Substitutions in a minibinder against a Halanaerobiaceae DUF2294 family protein

Target, the DUF2294 family protein: MSKQLGYMIRQFRERKSISQQELSEISGLSQSFISSIENNLKSPTIRSLKELAQALDISHEELVKTALFPEKYIDVIKKNNLITGLNASIAKLYKYVIGTGPKRITTDIYKDVVIIRLKPYVSPILEQLSKSSEGKNILSNLARYLFDSYKVEFNKILNEYIGIKVDNIYCDYSNINEILLINIFSEEIL

Starting binder: GKEQRRRDVEQIRRELISTLSRIARIYAEMYAGTAEGRRQGRRARALRRYINRYADRLLREIEASQ

A model of the two together, with the target as the first chain:
Amino acid sequence: MSKQLGYMIRQFRERKSISQQELSEISGLSQSFISSIENNLKSPTIRSLKELAQALDISHEELVKTALFPEKYIDVIKKNNLITGLNASIAKLYKYVIGTGPKRITTDIYKDVVIIRLKPYVSPILEQLSKSSEGKNILSNLARYLFDSYKVEFNKILNEYIGIKVDNIYCDYSNINEILLINIFSEEIL
Amino acid sequence: GKEQRRRDVEQIRRELISTLSRIARIYAEMYAGTAEGRRQGRRARALRRYINRYADRLLREIEASQ
């Protein structure tokens, strides 16, 4: 039971792309304690589970349920492993094309939809460009050009990790400087 | 001031064109001679013109401002 909890905490941390040190700073728990929990050397208290859940932006009830009933939540573990691999491969393709990696990737899977939010490193002046309608339109066109140009490579990554046919891909650029990729599949993913 | 705003516009132009050019160059190397490659090349040129027109308009607005 505690084995699955440590693994799950590590998976949620990695999905948010934060280090044990960063989780320590956010949660107020020592890095060595977090490492011990993730490696199943120590069991967290209910209080420390609450702090971890808050830092990871998840319900502590859900974290506790996953820890107590791991066989019932095996799909959560599988989903997090899939997201980690998918994000790493997308970041690699992005770095090859753009020259630098993204600042952050987050991915959500819901039924037949995969939503990928990719935050590029942008200069302060370019960061403000997205705040105007015309500036956002330029950035949206650039993002769409990027992903249309590398659609074959992107679809190969999706197929490698998901194994289901992608029916539609939508790309946009938000006013918070995130590239949005909305990928609709032919059937439910998990 | 006016001079800082002009420098900002040129930085925007430079960063957008640099990014677009890298994407387009890598793609053209991979898909040279195909109809899809030619279509994406036309899209890149159109987007470059749009970026340049946008930057030029902003510079004219800065020039005309008090």
């Amino acid at each position: 039971m505690s084995k699955q909890l440590g693994y799950m905490i590590r998976q949620f941390r990695e999905r948010k792309s934060i280090s044990q040190q960063e989780l320590s700073e956010i949660s107020g728990l020592s890095q060595s304690f977090i490492s011990s929990i993730e490696n199943n050397l120590k069991s967290p208290t209910i209080r420390s589970l609450k702090e971890l859940a808050q830092a990871l932006d998840i319900s502590h009830e859900e974290l506790v349920k996953t820890a107590l009933f791991p066989e019932k939540y095996i799909d959560v573990i599988k989903k997090n492993n899939l997201i980690t691999g998918l994000n790493a491969s997308i970041a690699k393709l992005y770095k090859y094309v753009i020259g630098t990696g993204p600042k952050r990737i987050t991915t959500d899977i819901y039924k037949d939809v995969v939503i990928i939010r990719l935050k590029p490193y942008v200069s302060p002046i370019l960061e403000q460009l997205s705040k105007s309608s015309e500036g956002k339109n330029i950035l949206s066109n650039l993002a769409r050009y990027l992903f249309d140009s590398y659609k074959v490579e992107f679809n190969k990554i999706l197929n490698e990790y998901i194994g289901i046919k992608v029916d539609n891909i939508y790309c946009d650029y938000s006013n918070i400087n995130e590239i949005l990729l909305i990928n609709i599949f032919s059937e439910e993913i998990l | 001031g006016k001079e800082q705003r002009r420098r900002d516009v040129e930085q925007i132009r430079r960063e957008l064109i640099s990014t677009l050019s890298r994407i387009a160059r890598i793609y053209a190397e991979m898909y040279a001679g195909t109809a899809e490659g030619r279509r994406q090349g036309r899209r890149a040129r159109a987007l470059r013109r749009y970026i340049n027109r946008y930057a030029d308009r902003l510079l004219r607005e800065i020039e005309a401002s008090q």

All structures and effects described here came from computational prediction, and none was confirmed by experiment.

Variant 1. Y27->L replaced a binder tyrosine that lay against target S149 and Y150 and hydrogen-bonded to Y150 through its backbone. With this substitution, the running best was predicted to remain the better binder by far. The variant could not be placed reliably on the target. A branched, nonpolar side chain may have fitted poorly here.

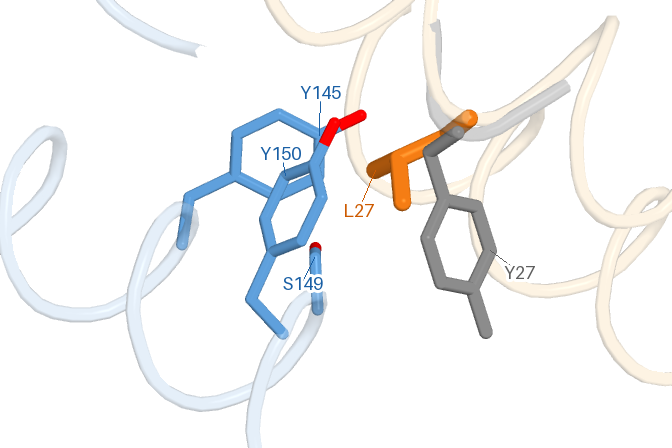
Y27->L near target Y145, S149 and Y150, with the old side chain gray, the new one orange and target residues blue. Dashes in these pictures mark polar contacts in a single prediction; the discussion ignores those that don't recur across predictions.

Variant 2. R39->E and Q40->K were made together in the binder's second helix. R39 had no stable target contact, while Q40 hydrogen-bonded to target S149 and, through its backbone, Y145. In terms of predicted binding, the pair was a large step backward. K40 kept only the backbone bond, and binder R22 and Y31 lost contacts with target V97 and E153, respectively. E39 touched nothing consistently, but its negative charge may have been unwelcome near target D148.

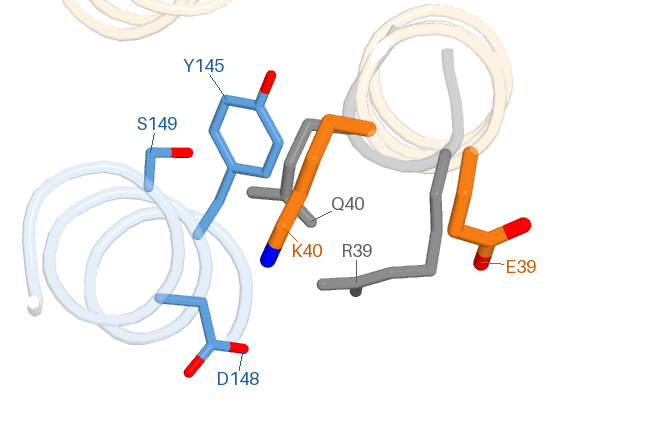
R39->E and Q40->K near target Y145, D148 and S149.

Variant 3. E15->A and L20->K altered the first helix. Binder E15 had hydrogen-bonded to target S123 and touched L126, while L20 rested on target L142 and Y145. Our calculations indicated that the pair strongly disfavored complex formation. No trustworthy binding arrangement emerged. Losing a hydrogen bond or pushing a charge into a hydrophobic patch could each have been responsible.

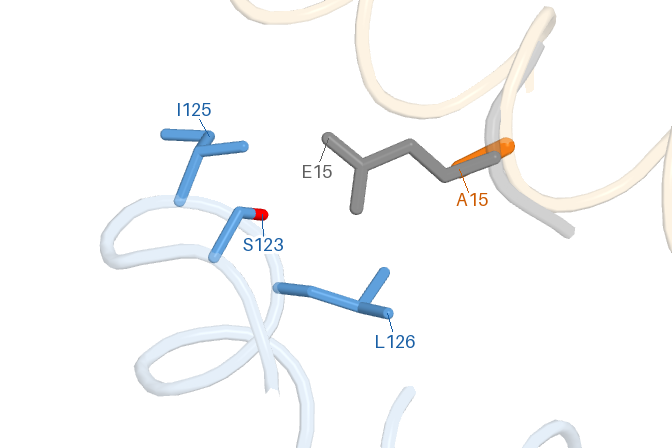
E15->A, overlaid on the earlier design's pose, near target S123, I125 and L126.

Variant 4. I12->F enlarged a binder residue that touched target I125. The change was predicted to hurt binding severely. F12 contacted target L126 and L129 instead, and binder L16 and Y54 both lost their hold on L129. The ring apparently displaced its neighbours from a surface they already covered.

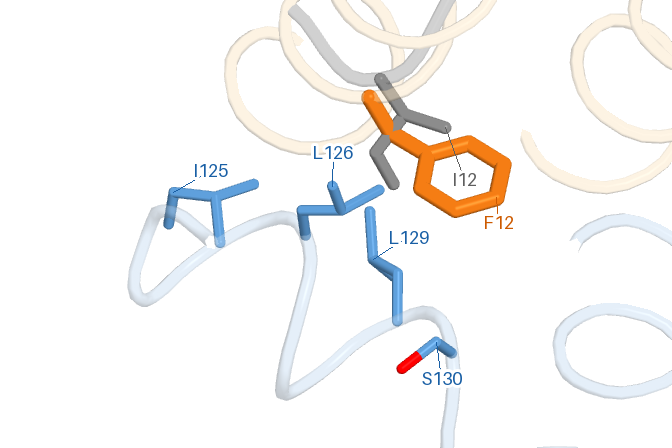
I12->F near target I125, L126, L129 and S130.

Variant 5. I23->F replaced a binder isoleucine nestled among target V97, I98, Y145 and L146, with its backbone hydrogen-bonded to Y150. The running best was expected to outperform this variant by a wide margin. The modelled complex was too uncertain to interpret, but a rigid ring probably did not fit the space isoleucine had filled.

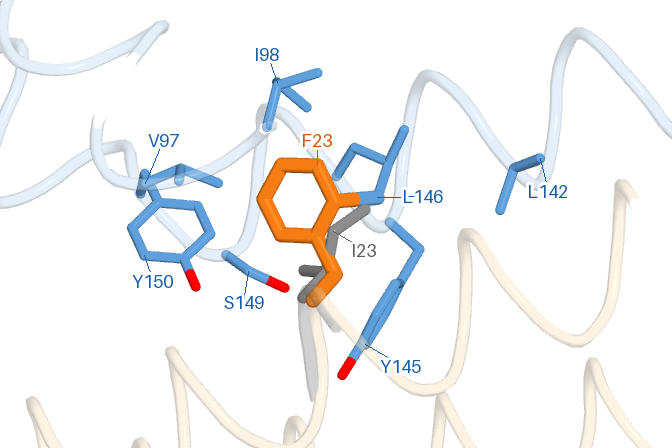
I23->F among target V97, I98, L142, Y145, L146, S149 and Y150.

Variant 6. L16->V shortened a binder side chain that pressed against target L126 and L129. For computed binding, this was a step backward from the running best. V16 only grazed target L126, L129, I138 and L142, and binder L47 lost contact with L142. Valine likely lacked the reach to fill this hydrophobic patch.

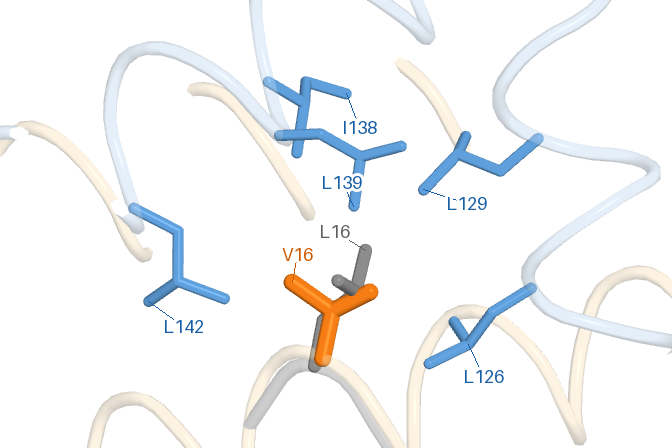
L16->V near target L126, L129, I138, L139 and L142.

Variant 7. D8->I and E15->H removed two binder acids. D8 had touched target I125, and E15 had engaged target S123 and L126. Calculations indicated that the pair weighed heavily against complex formation, and they gave no dependable placement. Both variants lacking E15 had now fared badly, suggesting that its hydrogen bond mattered, although each carried a second substitution.

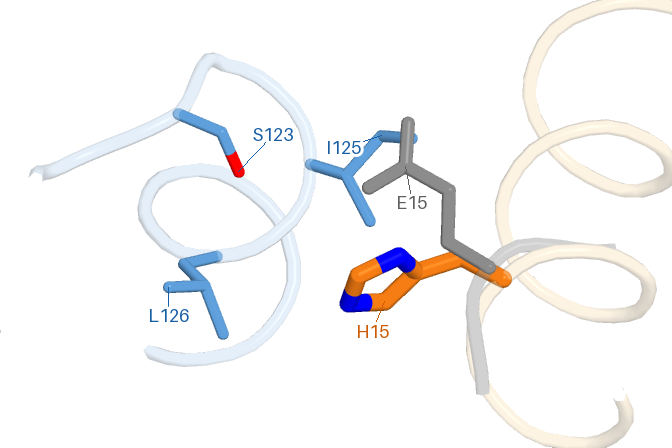
E15->H near target S123, I125 and L126.

Variant 8. I23->E put an acid in place of the binder isoleucine surrounded by target V97, I98, Y145 and L146. The change was predicted to hurt binding greatly, and the binder's position became uncertain. Burying a carboxylate among nonpolar groups probably cost it its contact with water while offering no compensating charge.

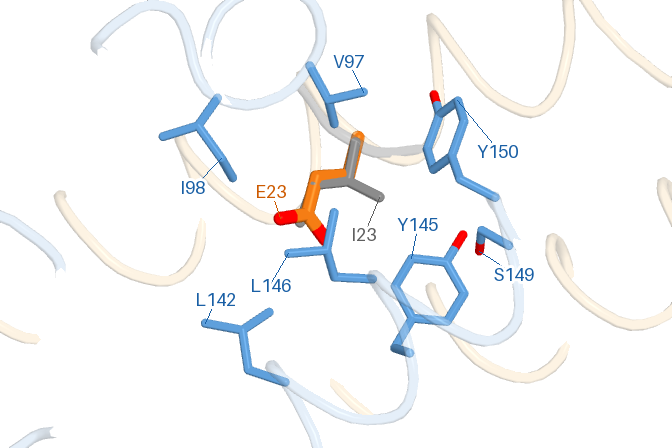
I23->E, overlaid on the earlier design's pose, among target V97, I98, L142, Y145, L146, S149 and Y150.

Variant 9. Q40->E and L47->I changed the second helix. Binder Q40 had hydrogen-bonded to target Y145 and S149, and L47 had leaned on target N141 and L142. The running best was predicted to stay much the better binder. No credible complex was obtained. E40 may have been repelled by target D148, or isoleucine's branching near the backbone may have spoiled the fit at 47.

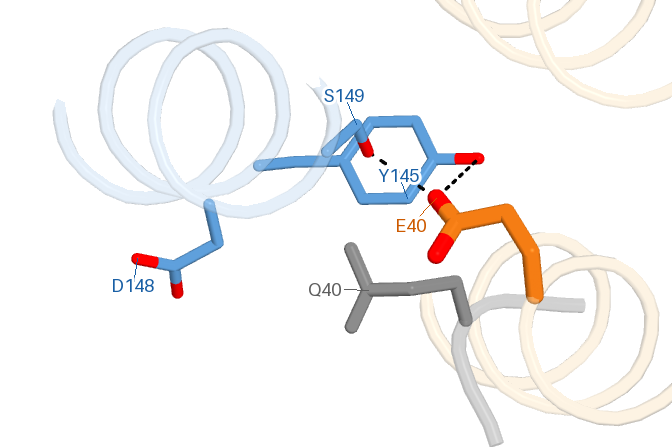
Q40->E near target Y145, D148 and S149.

Variant 10. I26->K replaced a binder isoleucine touching target Y96, V97 and Y150. In terms of predicted binding, it was an improvement, and it became the running best. K26 touched only Y96. Binder R22 lost hydrogen bonds to the backbone of target Y96 and V97, and binder Q40 lost its bond to target S149. These losses did not explain the gain, though lysine might suit a partly exposed position by laying its long chain against a ring while keeping its charge in water.

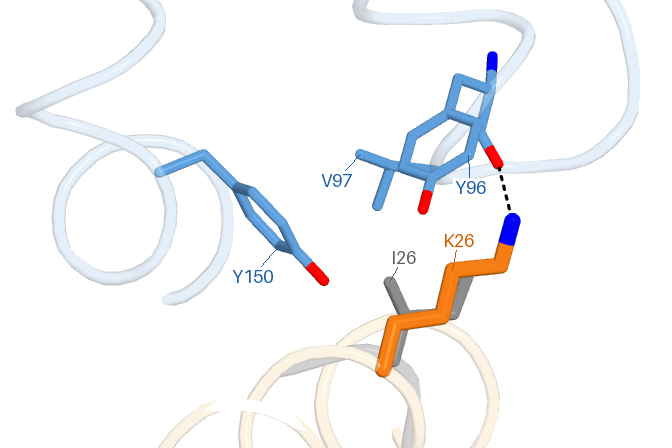
I26->K near target Y96, V97 and Y150.

Variant 11. T19->I replaced a binder threonine in contact with target L142. Our calculations indicated that it favored complex formation, and it was carried forward alongside K26. I19 merely brushed target L126, so contacts did not account for the result. Isoleucine may have helped by favoring a helix more than threonine does, or by removing a hydroxyl from nonpolar surroundings.

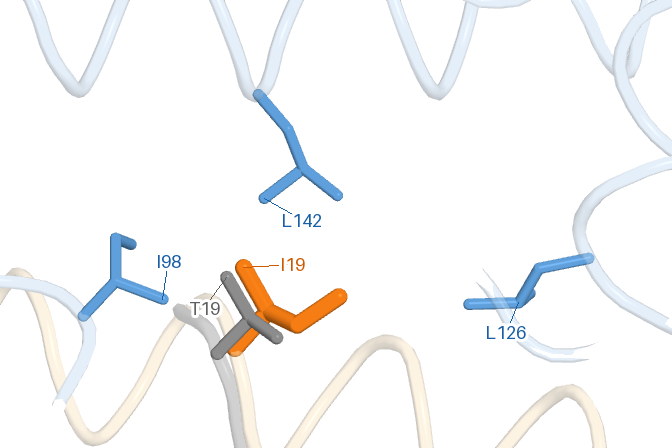
T19->I near target I98, L126 and L142.

Variant 12. I23->Y replaced the binder isoleucine held by target V97, I98, Y145 and L146. The change was computed to hurt binding badly. Y23 touched target V97, Y145, L146 and Y150 and hydrogen-bonded to S149 and the L146 backbone, while binder K26 gained a bond to the target Y96 backbone. However, binder Y27 lost its backbone bond to target Y150, and binder M30 left target E153. As with phenylalanine, the ring was probably too bulky, and extra hydrogen bonds did not compensate.

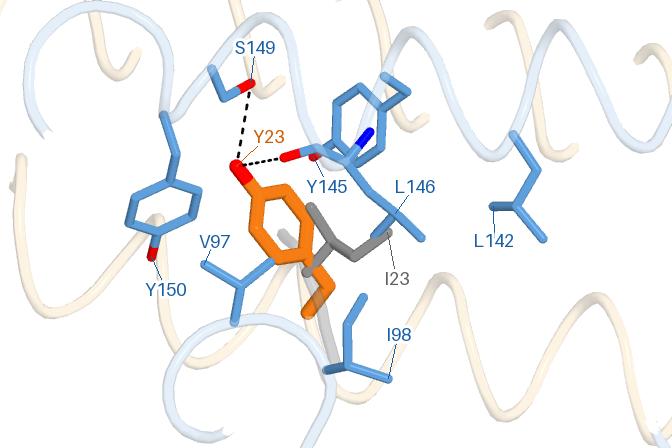
I23->Y among target V97, I98, L142, Y145, L146, S149 and Y150.

Variant 13. Q40->K was made alone. In the running best, binder Q40 lay against target Y145 and hydrogen-bonded to Y145 and S149. The variant was predicted to roughly match the running best and was not kept. K40 retained the backbone bond to Y145, touched S149 and bonded to the target D148 backbone, while binder L47 lost contact with target L142. This tolerance suggested that R39->E had driven the loss in variant 2, although the background had since changed.

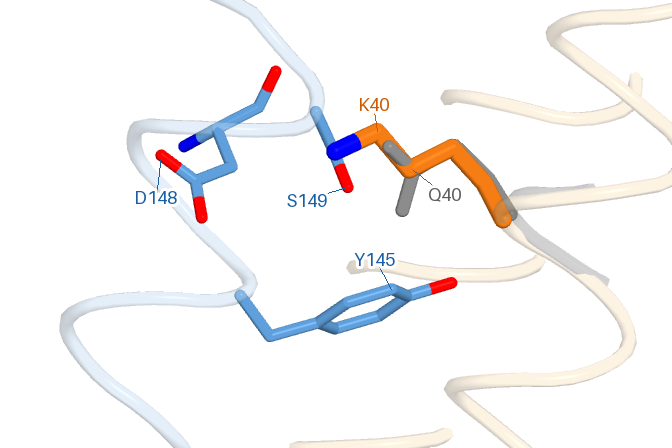
Q40->K near target Y145, D148 and S149.

Variant 14. R43->Q replaced a binder arginine that touched target Y145 and formed a salt bridge with D148. For predicted binding, it was neither a clear gain nor a loss, and R43 stayed. Q43 kept only the Y145 contact. Binder Q40 gained a hydrogen bond to target Y145, and binder M30 shifted from target E153 to Y96. The salt bridge appeared dispensable, perhaps because water competed with it.

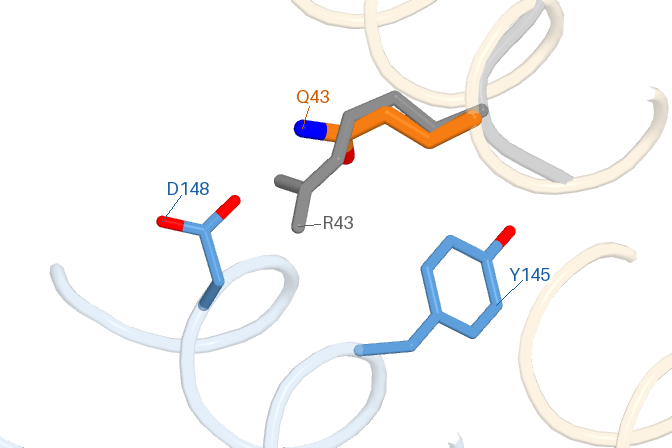
R43->Q near target Y145 and D148.

Variant 15. R22->M and Y27->S were made together. Binder R22 had touched target V97 and I98 and hydrogen-bonded to the I98 backbone, while Y27 lay against target S149 and Y150. Calculations indicated that the pair favored complex formation, and both were kept. M22 made only glancing contact with V97 and I98, and S27 preserved the backbone bond to Y150. Binder A24 gained contact with target Y145, and binder Q40 with target S149. A small residue at 27 may have let the helices settle closer where leucine had not, but neither substitution could be credited alone.

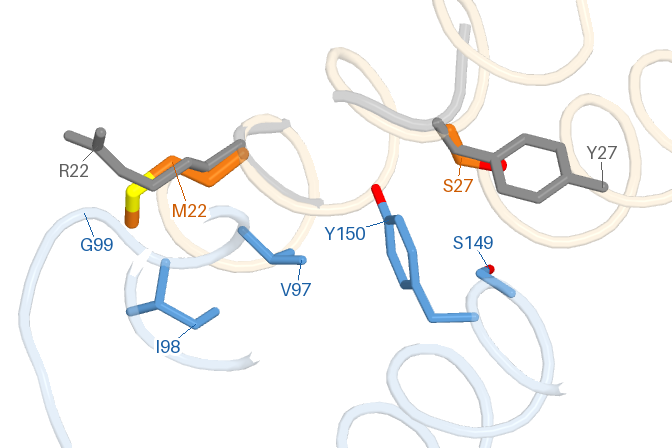
R22->M and Y27->S near target V97, I98, G99, S149 and Y150.

The best design overall carried T19->I, R22->M, I26->K and Y27->S. It had a confidently modelled interface and was predicted to bind far better than the starting binder.

Final binder: GKEQRRRDVEQIRRELISILSMIARKSAEMYAGTAEGRRQGRRARALRRYINRYADRLLREIEASQ

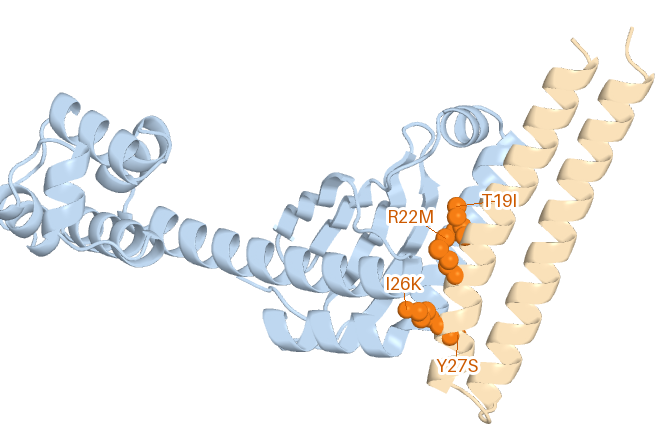
The whole final complex, with the target pale blue, the binder pale orange and side chains that differ from the start as orange spheres.

For this target, the predictions favored closely fitted aliphatic side chains along the binder's first helix: I12 against target I125 and L129, L16 against L126, L129 and I138, and I23 against V97, Y145 and L146. They disfavored aromatic rings at 12 and 23, an acid at 23 and a shorter residue at 16. Binder L20 and L47, both on target Y145, and E15, bonded to target S123, seemed worth keeping, though they were changed only in pairs.

Around this core, the predictions favored isoleucine at binder position 19, lysine at 26, and methionine at 22 together with serine at 27, where leucine was best avoided. Near target D148, they tolerated glutamine or lysine at binder position 40 and arginine or glutamine at 43, whereas both pairs that introduced glutamate at 39 or 40 fared badly. Binder Y50, Y54 and R57 engaged target N137, I138 and E134 but went untested.